The target is a DUF3291 domain-containing protein from Actinomadura.

Target sequence: MTRFVRFWKDGGGAAGDGPVHVSMNDYLVHRFRDVPRVARAGLRFRRAWPETEGALGLWLATAGDGRRQISVSVWREPADLKLFVHSPSHRQVVRDFRDAGALITTAWTAERLDRRLIWGQAVERLTGALPEARHH

Starting minibinder sequence: MTKKEIELKFSDLFIDVVTAAIFVSPKFDEHKEKALKHIEKHGFDPGLTEFVYLAERAYKGRKRAARQ

Folding the sequences together gives this model.
């Protein structure tokens, strides 16, 4: 069983009692020397999370030898994620790190904003417990 | 110290720990102590303390390998 070390950051958005949109980035850094600068980029987004439009929460996690860098972002609705993905800051991170590692992106709907429920759903997808999530 | 300053300092301390672990810095213990103190003083998510100890395990493993 893979063990993850994880930490949570609240977003600034107000959540209702209903469904939320979840996006997971599972990024494997090619070289250990690149881990600090990848982690720095993730921490920069974490620091800005309370001011990120539509963001409800963020899990950051790692496993193994620290090269696997996982983000699980929780959004009021899919449109909020789309705006974030197209933001200048996000586009810069994509340019800076596209060749530093291998990325798998997954998205789903969670029935409510519940950080433990959402983490459990993420672990199922990271470990292949849901065959539809990983076919390769 | 403002909330913004607390968060920025945390980020810097955390990256110092990660960097020191990856590059096997002789200052690792200093970085570890500073990060743990800041995390505990300001009530950060306990998963961050776990991450610092994960980095310490990585540091010790890399230090052992580097002796050869």
């Amino acid at each position: 069983m893979t063990r993850f070390v994880r930490f949570w950051k609240d977003g600034g958005g107000a959540a209702g009692d209903g469904p939320v949109h979840v996006s997971m980035n599972d990024y494997l850094v090619h070289r250990f020397r690149d881990v600090p600068r990848v982690a720095r980029a993730g921490l920069r987004f974490r620091r800005a999370w309370p001011e990120t439009e539509g963001a409800l929460g963020l899990w950051l996690a790692t496993a193994g030898d620290g090269r696997r860098q996982i983000s699980v972002s929780v959004w009021r609705e899919p449109a909020d994620l789309k705006l974030f993905v197209h933001s200048p800051s996000h586009r810069q991170v994509v340019r800076d790190f596209r060749d530093a590692g291998a990325l798998i992106t997954t998205a789903w709907t969670a029935e409510r904003l519940d950080r433990r429920l959402i983490w459990g759903q993420a672990v199922e997808r990271l470990t292949g417990a849901l065959p539809e999530a990983r076919h390769h | 110290m403002t909330k913004k300053e607390i968060e920025l300092k945390f980020s810097d301390l955390f990256i110092d720990v990660v960097t020191a672990a990856i590059f096997v810095s002789p200052k690792f213990d200093e970085h570890k102590e500073k990060a743990l103190k800041h995390i505990e003083k300001h009530g950060f998510d306990p998963g961050l303390t776990e991450f610092v100890y994960l980095a310490e395990r990585a540091y010790k493993g890399r230090k052992r390998a580097a002796r050869q």

All structures and binding outcomes described here were predicted by computation, and none was measured in an assay.

## Mutant 1: L54->F

L54, on the binder's third helix, rested against the target's V5. As a result of L54->F, predicted affinity increased sharply. The phenylalanine kept the V5 contact and also reached the target's T62, G64 and G66. Glycines leave the backbone exposed, and a broad, flat ring probably covered that surface better than leucine could. The binder's D45 lost its hydrogen bond to the backbone of target W8, but the mutant still became the parent sequence, the base for further mutations.

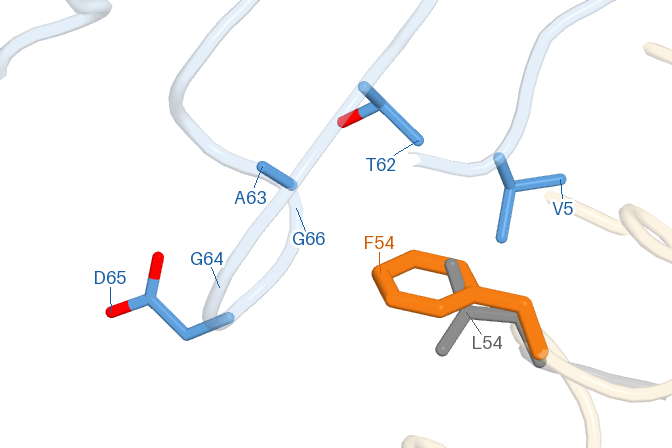
L54->F beside target V5 and T62 through G66, with the old side chain in gray, the new one in orange and target residues in blue. These views use one predicted model apiece and draw its polar contacts as dashes; the text follows the consensus of the predictions, so the two can differ.

## Mutant 2: F54->I

The binder's new F54 lay across target V5, T62, G64 and G66. Once F54->I was introduced, the design became a far weaker binder in the prediction. Isoleucine touched only V5, and the return of the binder's D45 hydrogen bond did not compensate. Being hydrophobic was apparently not enough without the ring's reach, and F54 stayed.

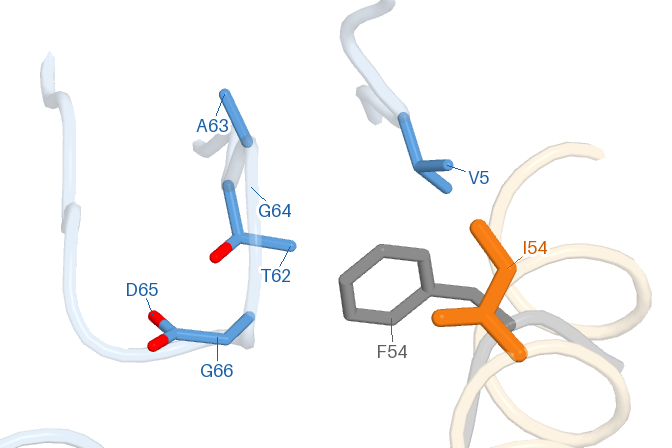
F54->I beside target V5 and T62 through G66.

## Mutant 3: S11->D

S11, on the binder's first helix, touched target L43 and hydrogen-bonded to R47. The computed verdict on S11->D was neutral. Aspartate stayed against L43 and formed a salt bridge with R47. An exposed charge pair may earn little more than it costs in displaced water, which would explain the tie. The parent sequence kept serine.

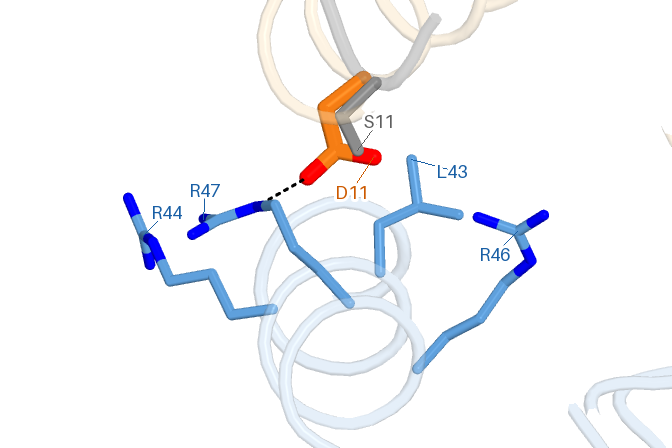
S11->D with target L43, R44, R46 and R47.

## Mutant 4: F14->Y

F14, also on the first helix, sat against the target's F7 and L43. The predicted outcome of F14->Y for engagement of the target was essentially no change. Tyrosine held L43 but let go of F7, and binder F10 lost target R46. Meanwhile, binder E50 and F51 gained contacts along the target strand from V5 to F7, perhaps balancing those losses. The mutation was not kept.

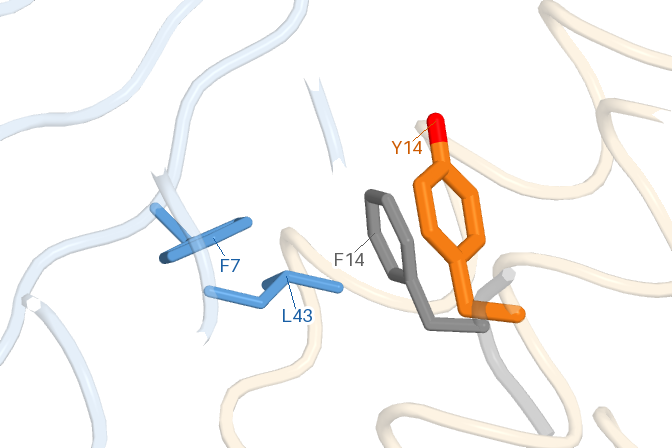
F14->Y with target F7 and L43.

## Mutant 5: E7->Y

The binder's E7, early in the first helix, formed salt bridges with target K9 and R46 and leaned on R47. As a result of E7->Y, predicted affinity fell steeply. The mutant could not be placed on the target with confidence, so its contacts are unknown. Removing a negative charge from such a positive patch is a plausible cause, though the bulky ring may also have mattered. E7 stayed.

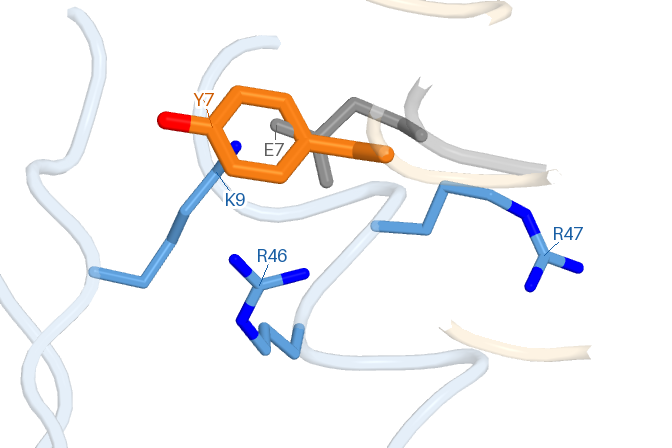
E7->Y laid onto the parent sequence's pose, near target K9, R46 and R47.

## Mutant 6: L8->M

Next along the helix, the binder's L8 lay against target R47. With L8->M in place, the modelled binder was neither noticeably tighter nor weaker. Methionine made the same contact, suggesting that either nonpolar side chain could lie along the arginine's hydrocarbon stem. The parent sequence retained leucine.

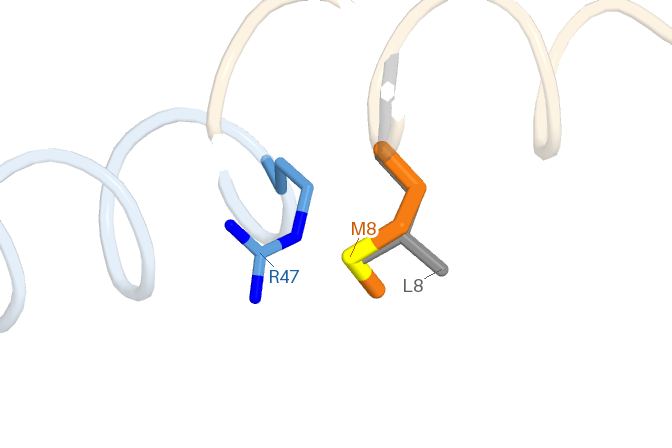
L8->M next to target R47.

## Mutant 7: L48->N

L48, near the start of the binder's third helix, nestled against target F7. For L48->N, the computed verdict was a heavy loss. No reliable bound arrangement emerged, so there were no new contacts to inspect. A polar amide is a poor substitute for leucine beside an aromatic ring, and it probably broke up a hydrophobic anchor. L48 was retained.

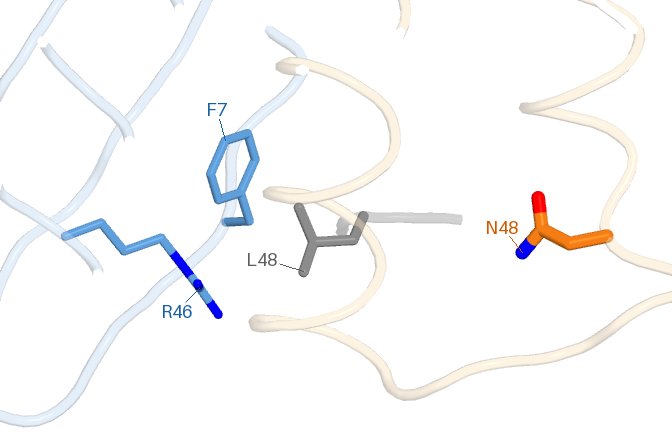
L48->N laid onto the parent sequence's pose, near target F7 and R46.

## Mutant 8: A58->V

A58, farther along the third helix, had no consistent contact with the target. The predicted outcome of A58->V for binding was an improvement. Valine reached target D65, and binder D45 regained its hydrogen bond to the target's W8 backbone, while binder S11 and F51 slipped off target L43 and V5, respectively. The larger side chain may have filled spare room next to the binder's F54. This mutant became the parent sequence.

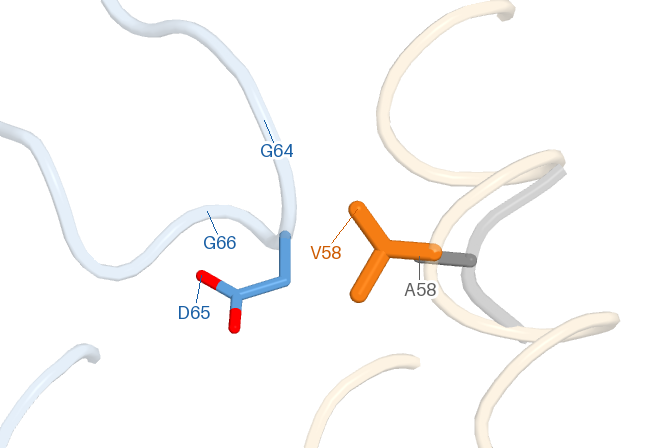
A58->V with target G64, D65 and G66.

## Mutant 9: F54->T

In the updated parent sequence, F54 covered target V5, T62, A63, G64 and G66. As a result of F54->T, expected affinity dropped a long way. Threonine reached only V5, just as leucine and isoleucine had. Polar or not, the smaller side chains all seemed to fall short of the surface that the ring covered. F54 stayed.

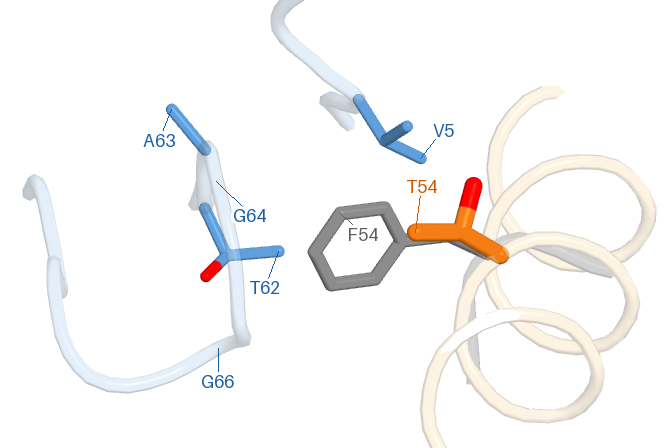
F54->T with target V5, T62, A63, G64 and G66.

## Mutant 10: G47->S

G47, on the binder's third helix, only grazed target R6 and F7. Once G47->S was introduced, the design was predicted to bind about as tightly as before. Serine settled against F7, and binder S11 and F51 recovered target L43 and V5. The binder's D45, however, lost its contacts with target F7, W8 and R115. Either these changes cancelled out or D45 contributed little. Glycine was kept.

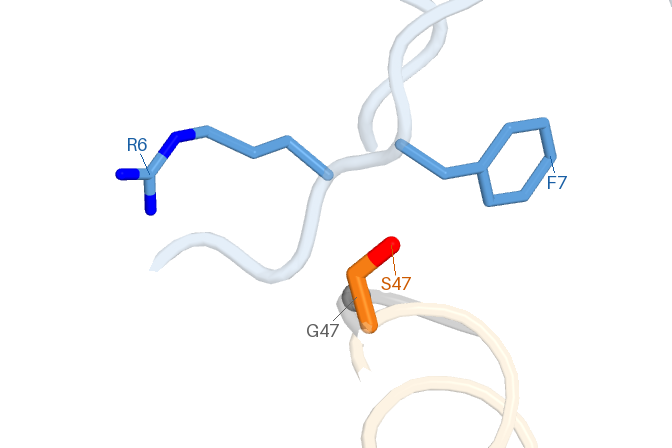
G47->S next to target R6 and F7.

## Mutant 11: L8->A/F51->Y/F54->D

Binder L8 touched target R47, while on the third helix F51 met target F7 and T62, and F54 covered V5 and the patch around G64. The computed verdict on L8->A/F51->Y/F54->D was a large loss. The mutant had no trustworthy placement on the target and was set aside. Given the other results at position 54, trading the ring for a small, charged residue is a likely cause, but the three effects could not be separated.

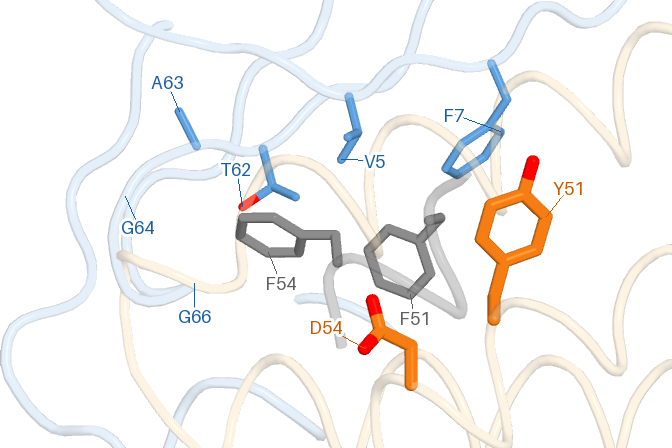
F51->Y/F54->D laid onto the parent sequence's pose, near target V5, F7, T62, A63, G64 and G66.

## Mutant 12: S11->Y

At this stage, the binder's S11 simply hydrogen-bonded to target R47. The modelled outcome of S11->Y for engagement of the target was a loss. Tyrosine lay against target L43 and R47 and hydrogen-bonded to R46, but binder E7, F10 and F14 lost their packing against R47, R46 and F7, respectively. The big ring seems to have made its contacts at its neighbours' expense, and it was not carried forward.

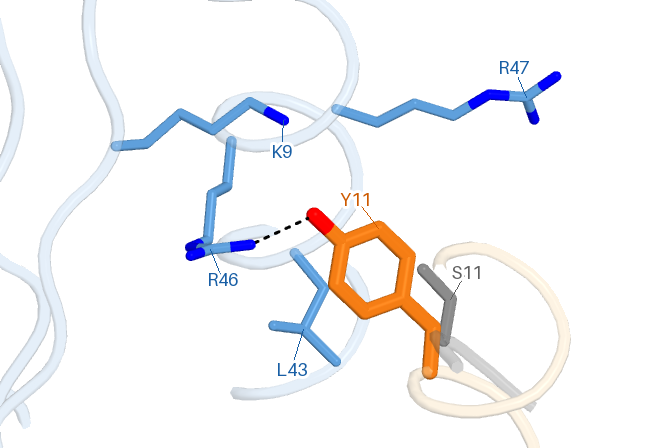
S11->Y among target K9, L43, R46 and R47.

## Mutant 13: S11->Q

The same binder serine, with its hydrogen bond to target R47, was next replaced by glutamine. After S11->Q, predicted affinity held. Glutamine preserved that bond and touched target L43, while binder T19 and F51 picked up target P36 and V5. A flexible polar side chain apparently fitted without offering an advantage, and S11 remained.

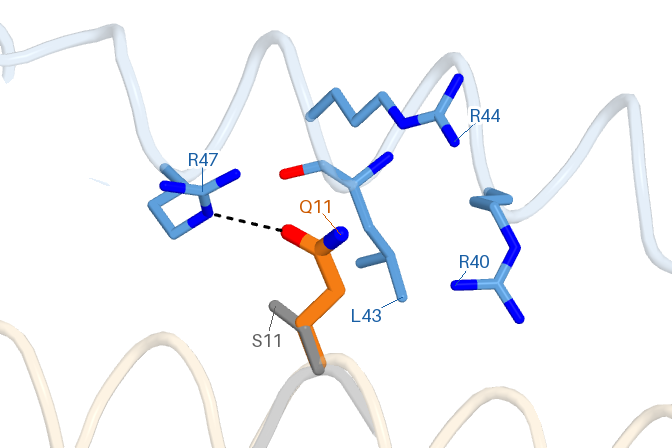
S11->Q among target R40, L43, R44 and R47.

## Mutant 14: S11->D with V58 present

Aspartate again replaced the binder's S11, the hydrogen-bond partner of target R47, now in a parent sequence carrying V58. Once S11->D was introduced, the binder was predicted to be neither tighter nor weaker. The R47 salt bridge and L43 contact reappeared. Binder E50 and F51 gained contacts at target V5 and R6, while binder F14 lost target F7. As before, a charge pair seemed worth no more than the hydrogen bond, and serine stayed.

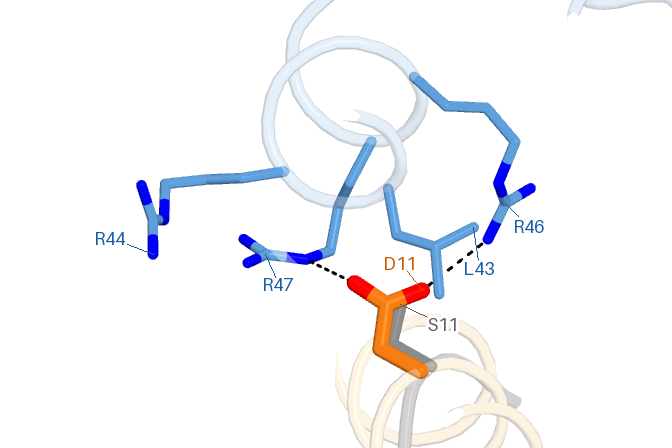
S11->D beside target L43, R44, R46 and R47.

## Mutant 15: L8->I/F44->D/D45->N

Binder L8 rested on target R47. In the loop before the third helix, F44 brushed target R46, and D45 touched target F7, hydrogen-bonded to the W8 backbone and paired with R115. For L8->I/F44->D/D45->N, the predicted verdict was a loss. Isoleucine kept R47, but neither new loop residue held a steady contact, and binder F10 and F14 came away from target R46 and F7. D45's contacts had vanished without a net penalty in mutant 10, so they may not explain this result. No single mutation could be blamed, and none was kept.

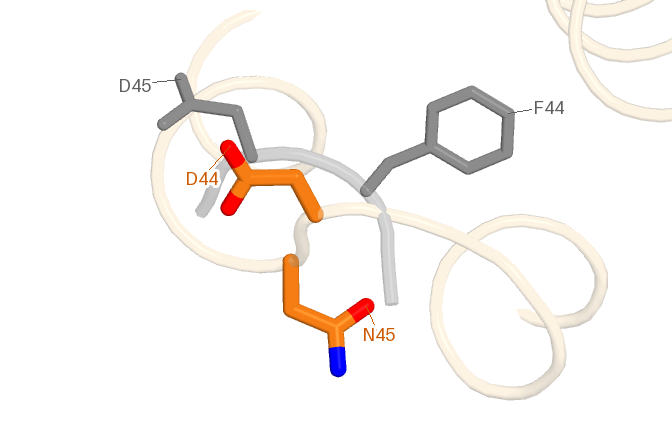
F44->D/D45->N, with the old binder laid onto the new pose and no target residue close enough to be drawn.

## Mutant 16: F10->L/F14->L/R62->M

On the binder's first helix, F10 met target R46, and F14 met F7 and L43. Late in the third helix, binder R62 touched target F32. The predicted outcome of F10->L/F14->L/R62->M for binding was an improvement, and all three mutations were kept.

The binder shifted on the target. Its L10 only skimmed R46, L14 kept L43, and M62 lay against target F32, R33 and P36. Binder S11 moved its hydrogen bond from target R47 to R46, binder D12 gained a salt bridge with R47, and E7 let go of both arginines. Methionine may suit the nonpolar F32 and P36 while avoiding repulsion from R33, and the smaller leucines may have let the helix resettle. No mutation was tested alone, so the credit belongs to the set.

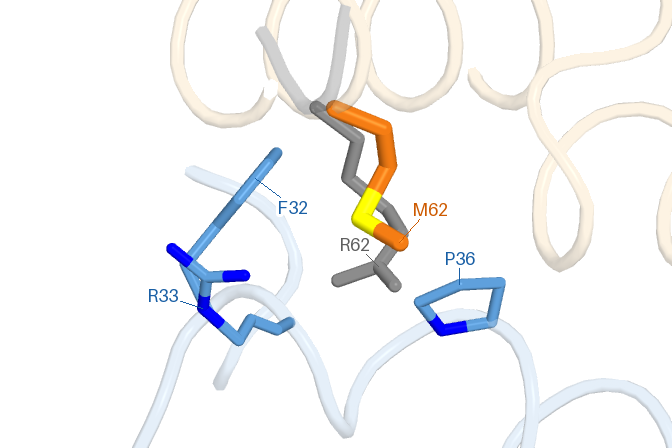
R62->M with target F32, R33 and P36, the old binder laid onto the new pose.

## What this target wants from a binder

Mutant 16 was the best design overall. It carried F10->L/F14->L/L54->F/A58->V/R62->M, had a confidently modelled interface and was predicted to bind far better than the start.

Final sequence: MTKKEIELKLSDLLIDVVTAAIFVSPKFDEHKEKALKHIEKHGFDPGLTEFVYFAERVYKGMKRAARQ

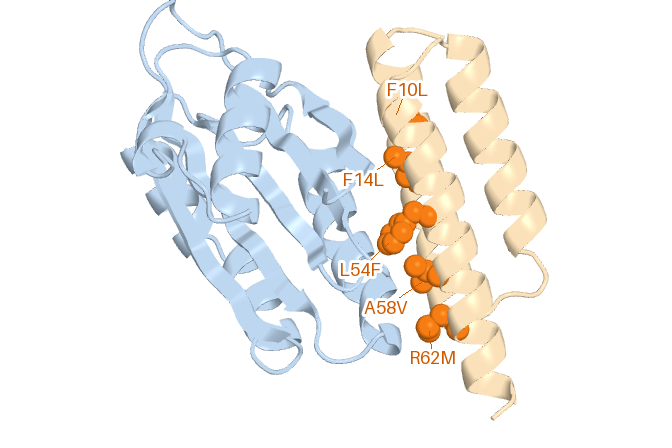
The whole final complex, with the target in pale blue, the binder in pale orange and side chains that differ from the start as orange spheres.

The predictions favored a hydrophobic face on the binder's third helix. The clearest preferences were for phenylalanine at 54, which finished against target T62 and G66, and for leucine over asparagine at 48, against target F7. Valine beat alanine at 58, and after the shift it joined binder M62 on target F32 and P36. Binder F51, never mutated alone, bridged target F7 and L43.

On the first helix, the predictions favored acidic and nonpolar side chains facing the target's arginine-rich surface. Glutamate was strongly preferred to tyrosine at 7 and ended up paired with target K9, while binder D12 paired with R47. Binder L8 and L14, along with the untested I15, V18 and I22, lined the target helix from P36 to R47. Positions 8 and 14 tolerated conservative swaps, and 11 accepted serine, aspartate or glutamine.

The changes to avoid, according to the predictions, were a smaller, nonaromatic residue at binder position 54, a polar amide at 48, and tyrosine at 7 or 11. Extra contacts alone did not guarantee better predicted binding, especially when neighbouring residues lost theirs.